Interviewer: What is the target here?

Designer: It is a lactococcin 972 family bacteriocin from Vagococcus salmoninarum, possibly only one domain of it. Bacteriocins are antibacterial proteins that bacteria make.

Interviewer: These are the two chains, numbered from one.
Target sequence: MIIATLLLTTASTALATASLNDRHSGSEVVSETTRYEDGPMAGGWWTRGKSGSNLISEYKHYTKEGRGSCRNGNATFSDGGWKPAETWSKSKVGYTLLGGNKVYYDYK
Starting binder sequence: SKELMMFLLNILLVLSTTIRTIDAQLEKLREEEESDPDNEEIRESIKILEFIREIFRIIYDYIKPLFRKVEEEVAKESN

Structure prediction before any mutation:
Amino acid sequence: MIIATLLLTTASTALATASLNDRHSGSEVVSETTRYEDGPMAGGWWTRGKSGSNLISEYKHYTKEGRGSCRNGNATFSDGGWKPAETWSKSKVGYTLLGGNKVYYDYK
Amino acid sequence: SKELMMFLLNILLVLSTTIRTIDAQLEKLREEEESDPDNEEIRESIKILEFIREIFRIIYDYIKPLFRKVEEEVAKESN
Repeated sequence: MIIATLLLTTASTALATASLNDRHSGSEVVSETTRYEDGPMAGGWWTRGKSGSNLISEYKHYTKEGRGSCRNGNATFSDGGWKPAETWSKSKVGYTLLGGNKVYYDYK
Repeated sequence: SKELMMFLLNILLVLSTTIRTIDAQLEKLREEEESDPDNEEIRESIKILEFIREIFRIIYDYIKPLFRKVEEEVAKESN
């Protein structure tokens, strides 16, 4: 039972990981319940979410150009710009309480 | 040292994706439990997955600071 579960989870993870590594961009909706977090994303490291009164997206790709950006509910957009590999692209705007907050990453 | 950094990054990606996959399966099983509350097989599956999830989370939490330290060392070497 445990071995079969581990094998199935491993196979599912390998497929999902390969799909994530092919993704050139991604986004997340940020709400009051969304955790401010950092972690691996598509060959890079993505720090994003609500921090205090701010909406944040910071992205660094380890081998390619990377970009972090975000847009609040008032359509105010912050673009960290394309940065070389191993360089942080940082964006920040005011968080909108009524919603409409999104964070993005891109790499090429 | 950069090879070690990339190795740890990939391990963390696998671990985080595994945890997210387990969480999705747990959400599905909890919905099935509500529809079939006397099914001990569903309840047992939930307990097993919760245990496995905790193990992966512990490993992830151990490796994440190791990666950050290695990343910091690699950044110093690039200057």
Where on the target does the binder sit?

Designer: The binder is a small protein whose two helices both face the target. They lie over a patch built around the target's Pro40, Trp45 and Tyr62, with charged target residues such as Asp38, Lys60 and Glu86 around it and an N-terminal target helix alongside. Every structure and every verdict on binding here comes from a model, not from an experiment.

Interviewer: The first candidate is Met6Glu/Glu71Leu. In the starting design, binder Met6 rests on target Tyr62, while binder Glu71 forms a salt bridge with target Lys60 and a hydrogen bond to Tyr62. Does this variant bind the target less well than the incumbent?

Designer: Yes, far less well, by prediction, so the starting design stays. The model finds no trustworthy placement for either new side chain. One mutation puts a charge beside an aromatic ring and the other removes the partner of Lys60; either could be to blame, and the pair can't separate them.

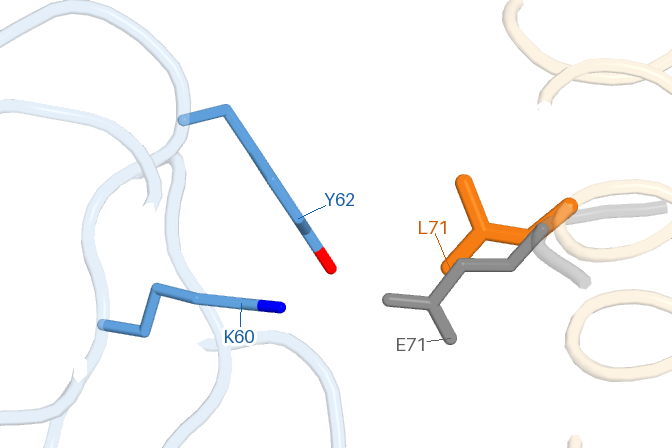
Binder Glu71Leu near target Lys60 and Tyr62, with the old side chain in gray, the new one in orange and the target in blue. In every panel, a dashed line is a polar contact in that particular model; some don't hold up in repeat predictions, and the text doesn't count them.

Interviewer: Next is Leu13Ser/Gln25His. Binder Leu13 lies against target Pro40, and binder Gln25 has no steady contact. Does this leave the binder binding the target better or worse than the incumbent?

Designer: Better, the model says, and both mutations are carried forward. Ser13 keeps only a faint touch on Pro40, while His25 now rests on target Leu8. The new histidine contact may help, or the smaller residue at 13 may; the two arrive together.

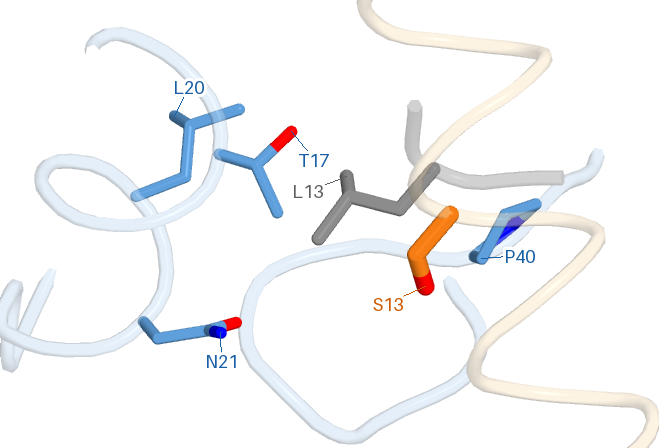
Binder Leu13Ser, with target Thr17, Leu20, Asn21 and Pro40.

Interviewer: Then Leu9Met/Ile48Val. Binder Leu9 touches target Pro40, Trp45 and Tyr62, and binder Ile48 touches target Ile2. Choose one label: beneficial, detrimental or neutral.

Designer: Detrimental, as predicted, so the incumbent stays. Met9 holds Tyr62 and meets Gly43, but loses Pro40 and Trp45. Val48 still reaches Ile2, though binder Glu41 nearby loses target Met1. The lost contacts at position 9 are a plausible cause, not an isolated one.

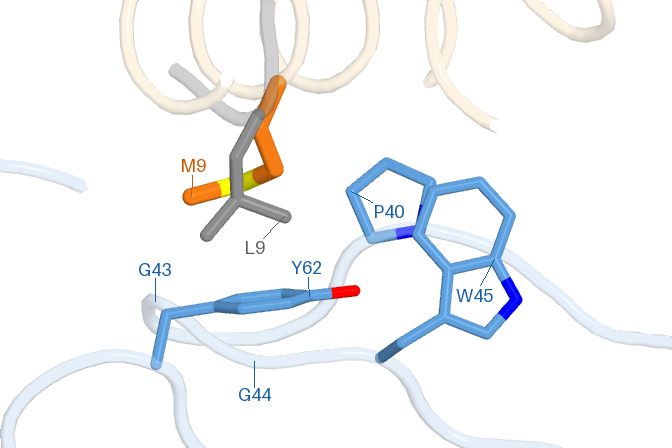
Binder Leu9Met, with target Pro40, Gly43, Gly44, Trp45 and Tyr62.

Interviewer: Lys2Arg/Ile52Val. Binder Lys2 has a salt bridge with target Glu86, and binder Ile52 sits on target Leu6. Where does this variant stand relative to the incumbent?

Designer: Level with it, on the model's estimate, and it isn't adopted. Arg2 keeps the salt bridge, as its matching positive charge would suggest. Val52 loses its steady contact with Leu6, at no visible cost to the pair.

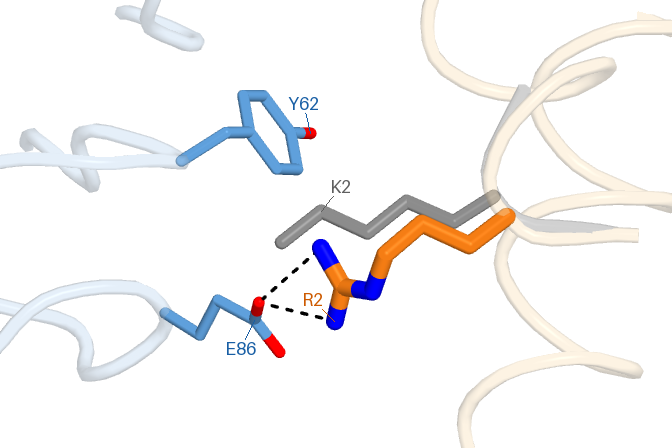
Binder Lys2Arg beside target Tyr62 and Glu86.

Interviewer: Ile48Val/Lys64Leu. Binder Ile48 touches target Ile2. Binder Lys64 pairs with target Asp38, through both a salt bridge and a hydrogen bond to its backbone, and also lies on target Trp45. Is that positive, negative or null for affinity?

Designer: Null, most likely, so the incumbent is unchanged. Leu64 gives up Asp38 but stays on Trp45, which may be enough at that position. Val48 loses Ile2, and Glu41 again loses Met1. Since Ile48Val is tolerated in this pair, suspicion over the Leu9Met candidate leans further towards position 9.

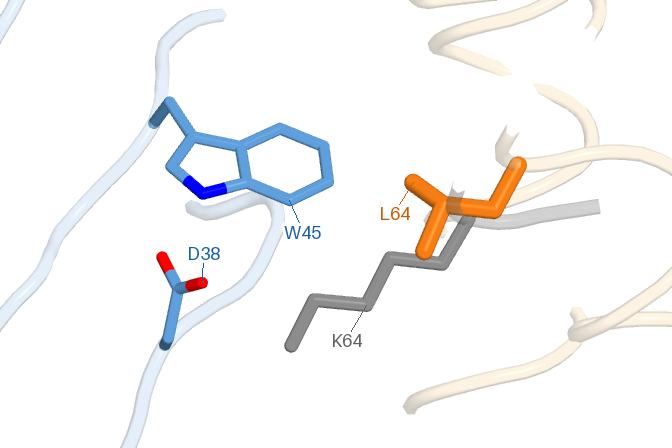
Binder Lys64Leu, with target Asp38 and Trp45.

Interviewer: Glu41Gln/Ile48Leu. Binder Glu41 rests on target Met1, and binder Ile48 on target Ile2. How does this alter the way the binder recognises the target?

Designer: Recognition is essentially unchanged in the prediction, and the incumbent remains. Neither new side chain keeps a steady target contact. Those two contacts at the edge of the interface probably contribute little.

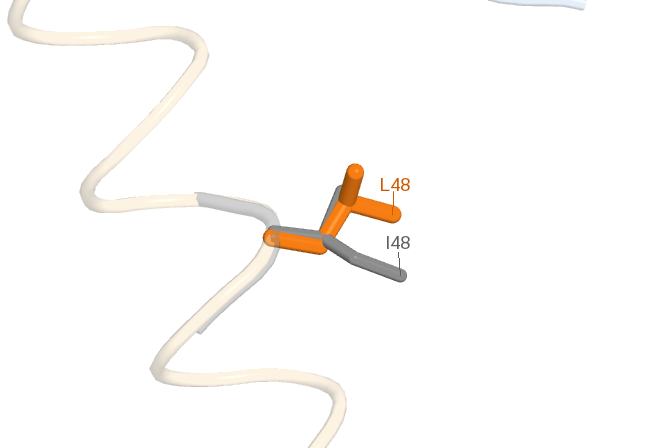
Binder Ile48Leu, the old binder laid onto the new pose, with no target residue close enough to be drawn.

Interviewer: Val14Leu/Lys64Tyr. Binder Val14 only brushes target Thr13 and Thr17; binder Lys64 has the Asp38 and Trp45 contacts you described. Does this variant bind less well than the incumbent?

Designer: No, about as well, according to the model, and it isn't carried forward. Leu14 still grazes Thr17. Tyr64 stays on Trp45 and hydrogen-bonds to Asp38, while binder Arg68 picks up a salt bridge with Asp38. Like leucine, tyrosine keeps the Trp45 contact, which fits the equal result.

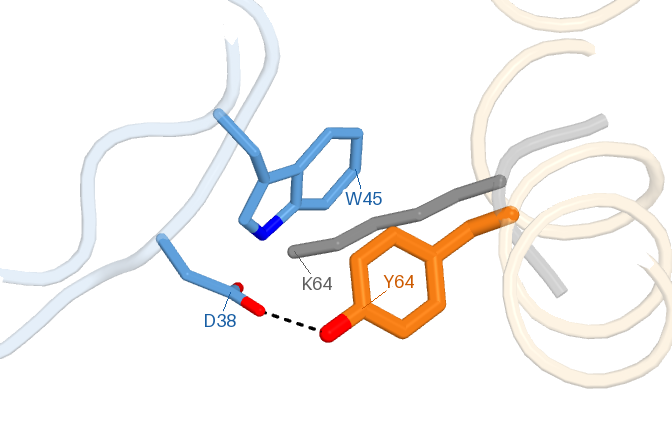
Binder Lys64Tyr, with target Asp38 and Trp45.

Interviewer: Lys2Phe/Arg68Phe. Binder Lys2 pairs with target Glu86, and binder Arg68 lies on target Trp45. Better or worse than the incumbent?

Designer: Better, in the model's judgment, and both mutations are kept. Phe2 exchanges Glu86 for target Thr63, and Phe68 stays on Trp45. Glu41 loses Met1, and Lys64 loses its hydrogen bond to the Asp38 backbone. An aromatic side chain suits Trp45, so Phe68 may help, but the gain belongs to the pair.

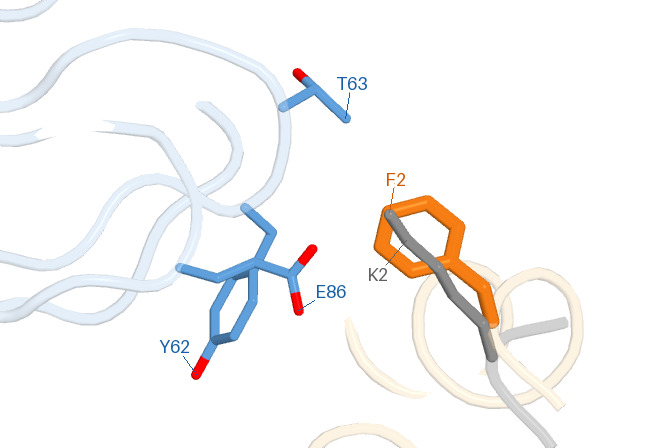
Binder Lys2Phe, with target Tyr62, Thr63 and Glu86.

Interviewer: Leu49Met/Phe67Asp. Binder Leu49 touches target Thr5, and binder Phe67 sits against target Trp45 and Tyr62. Beneficial, detrimental or neutral?

Designer: Detrimental, and strongly so by prediction; the incumbent stays. The model can't place the interface reliably. Putting a small, charged side chain where a ring met two aromatic residues is the likelier fault, though Leu49Met came with it.

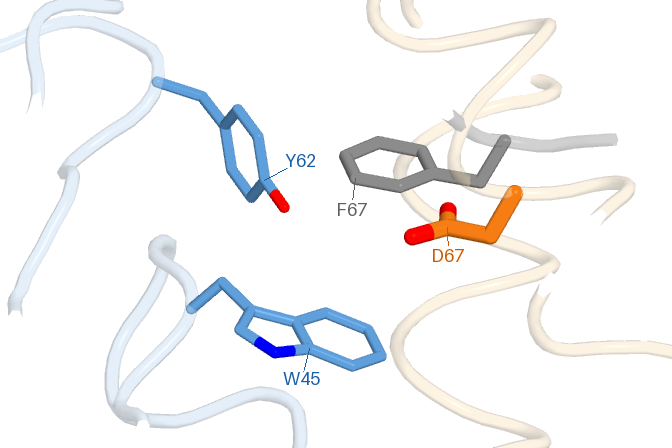
Binder Phe67Asp, with target Trp45 and Tyr62.

Interviewer: Ser16Tyr/Thr21Ala. Binder Ser16 touches target Pro40, and binder Thr21 touches target Ser12. Where does it stand relative to the incumbent?

Designer: Ahead, on the predicted ranking, and both mutations go forward. Tyr16 stays on Pro40, reaches target Glu37 and Gly39, and hydrogen-bonds to Glu37 and Arg48. Ala21 just grazes Thr13. Binder Arg20 gains a salt bridge with target Glu28, despite lying near the like-charged Arg48. Contacts from binder Leu9 to Pro40, Thr17 to Ala16 and Leu49 to Thr5 disappear. Tyrosine's size and polar hydroxyl probably explain much of the gain, but the pair isn't separated.

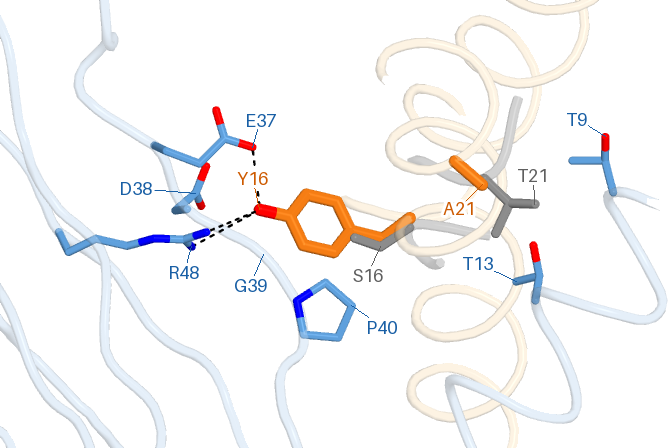
Binder Ser16Tyr and Thr21Ala, with target Thr9, Thr13, Glu37, Asp38, Gly39, Pro40 and Arg48.

Interviewer: Met5Tyr/Glu71Tyr. Binder Met5 sits on target Tyr62; binder Glu71 bridges to target Lys60 and hydrogen-bonds to Tyr62. Positive, negative or null for affinity?

Designer: Negative, most likely, so the incumbent holds. Both tyrosines touch Tyr62 and hydrogen-bond to target Glu86, but the salt bridge to Lys60 is gone. Binder Met6 also shifts from Tyr62 to Thr63. Losing the charge pair is a reasonable explanation, with Met5Tyr a possible contributor.

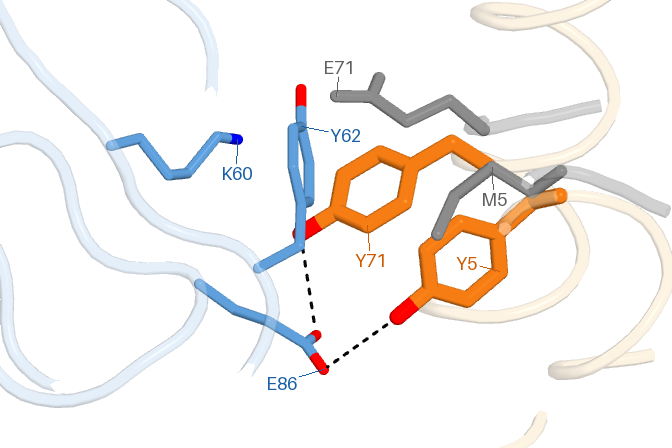
Binder Met5Tyr and Glu71Tyr, with target Lys60, Tyr62 and Glu86.

Interviewer: Phe2Val/Ser13Ile. Binder Phe2 touches target Thr63, and binder Ser13 touches target Pro40. How does this alter recognition?

Designer: It worsens greatly in the prediction, and the incumbent stays. Val2 loses its steady contact, while Ile13 still meets Pro40. Binder Met5 and Met6 both lose Tyr62, and Leu9 loses Gly43; new contacts from binder Tyr60 and Lys64 to Asp38 don't compensate. Valine may be too small at 2, or isoleucine too bulky at 13.

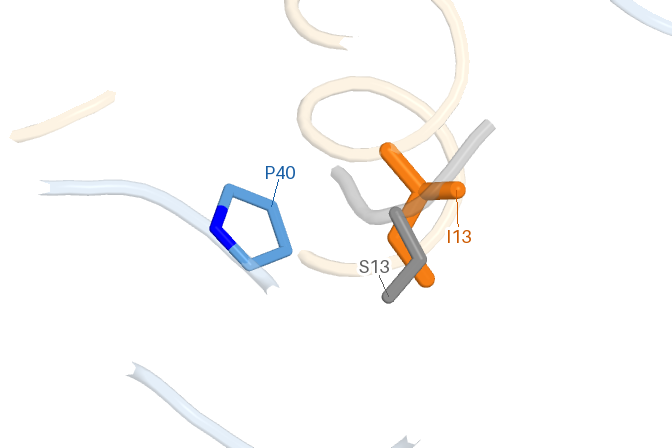
Binder Ser13Ile beside target Pro40.

Interviewer: Thr17Ala/Ser78Asn. Binder Thr17 touches target Thr13, and binder Ser78 touches nothing steadily. Does this variant bind less well than the incumbent?

Designer: No, about equally well, the model predicts, and it isn't adopted. Ala17 loses Thr13, while Asn78 gains a hydrogen bond to target Glu86. Those changes may offset each other, or both may be minor.

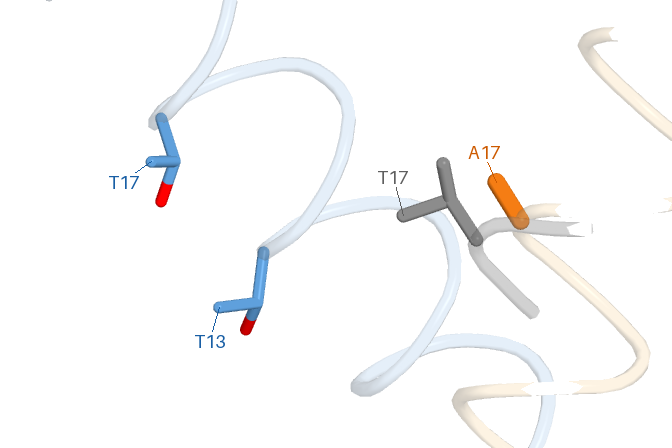
Binder Thr17Ala, with target Thr13 and Thr17.

Interviewer: Asp38Gly/Glu44Ile, both on the binder, and neither with a steady target contact. Better or worse?

Designer: Neither; predicted binding looks about equal, and the incumbent remains. The new residues don't touch the target either, which fits the result.

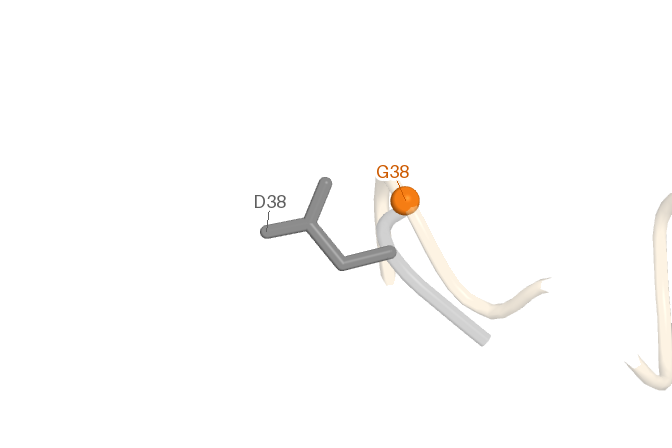
Binder Asp38Gly, the old binder laid onto the new pose, with no target residue close enough to be drawn.

Interviewer: Leu12Tyr/Phe67Asp. Binder Leu12 lies on target Trp45, and binder Phe67 on target Trp45 and Tyr62. Which label fits?

Designer: Detrimental, again by a wide predicted margin, so nothing changes in the incumbent. No reliable arrangement emerges. Phe67Asp is now in two failed pairs with different partners, which strengthens the case against a charge there. Leu12Tyr can't be judged separately.

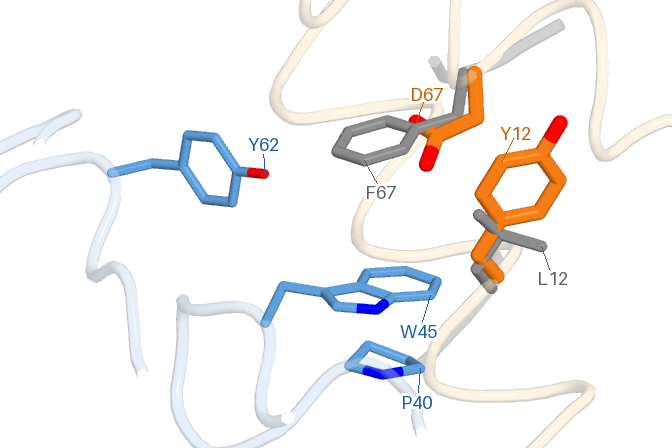
Binder Leu12Tyr and Phe67Asp, laid onto the earlier design's pose, with target Pro40, Trp45 and Tyr62.

Interviewer: Ile22Leu/Arg30Lys, neither old residue having a steady target contact. Where does it stand?

Designer: Level with the incumbent, as far as the model can tell, and it isn't adopted. Leu22 merely grazes target Thr9, and Lys30 touches nothing. Both swaps are conservative and sit outside the main contacts.

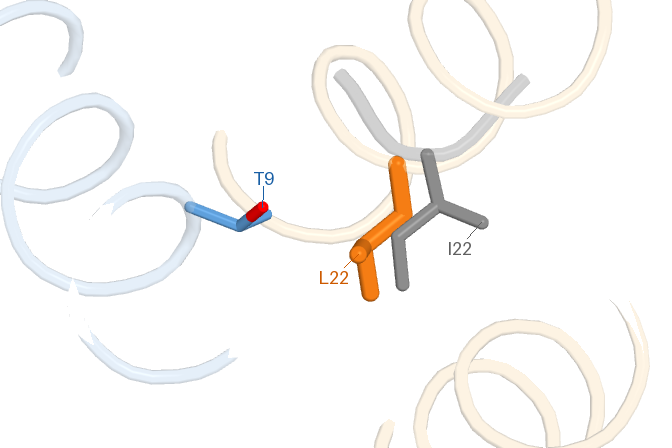
Binder Ile22Leu beside target Thr9.

Interviewer: So which design finishes as the overall best?

Designer: The one carrying Lys2Phe, Leu13Ser, Ser16Tyr, Thr21Ala, Gln25His and Arg68Phe. It is predicted to bind far better than the starting design.
Final binder sequence: SFELMMFLLNILSVLYTTIRAIDAHLEKLREEEESDPDNEEIRESIKILEFIREIFRIIYDYIKPLFFKVEEEVAKESN

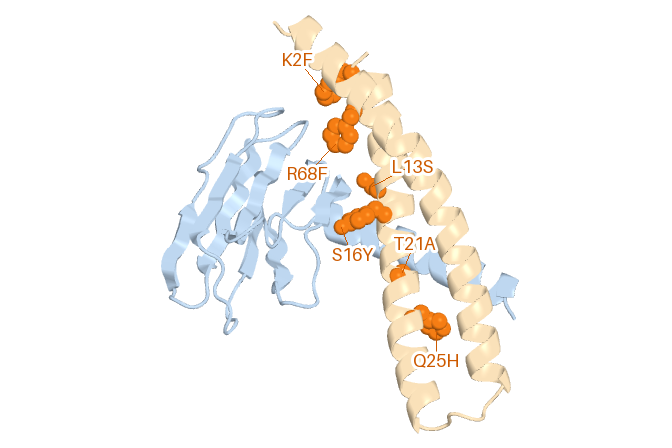
The whole final complex, target in pale blue and binder in pale orange, with the side chains that differ from the start as orange spheres.

Interviewer: What does this target want from a binder?

Designer: The predictions favor a nonpolar, largely aromatic surface over target Trp45 and Tyr62. Binder Phe67 is central, and aspartate there should be avoided. Phe68, Leu9 and Leu12 cover Trp45, with Met5 and Met6 on Tyr62; Leu9 looks better left alone. Glu71 should stay acidic to pair with Lys60, since both candidates that replace it fare worse, though each carries a second mutation.

Around Pro40, the predictions favor tyrosine at 16, which can also hydrogen-bond to Glu37 and Arg48, and a small residue at 13. At 2, phenylalanine appears in a winning pair and valine in a badly losing one, so a large aromatic looks preferable, with that doubt attached. Position 64 is more forgiving: lysine, leucine and tyrosine all keep Trp45 and rank alike. Positions 48 and 52 also tolerate modest nonpolar swaps, so effort is better spent on the aromatic center, the Lys60 pairing and the Pro40 edge.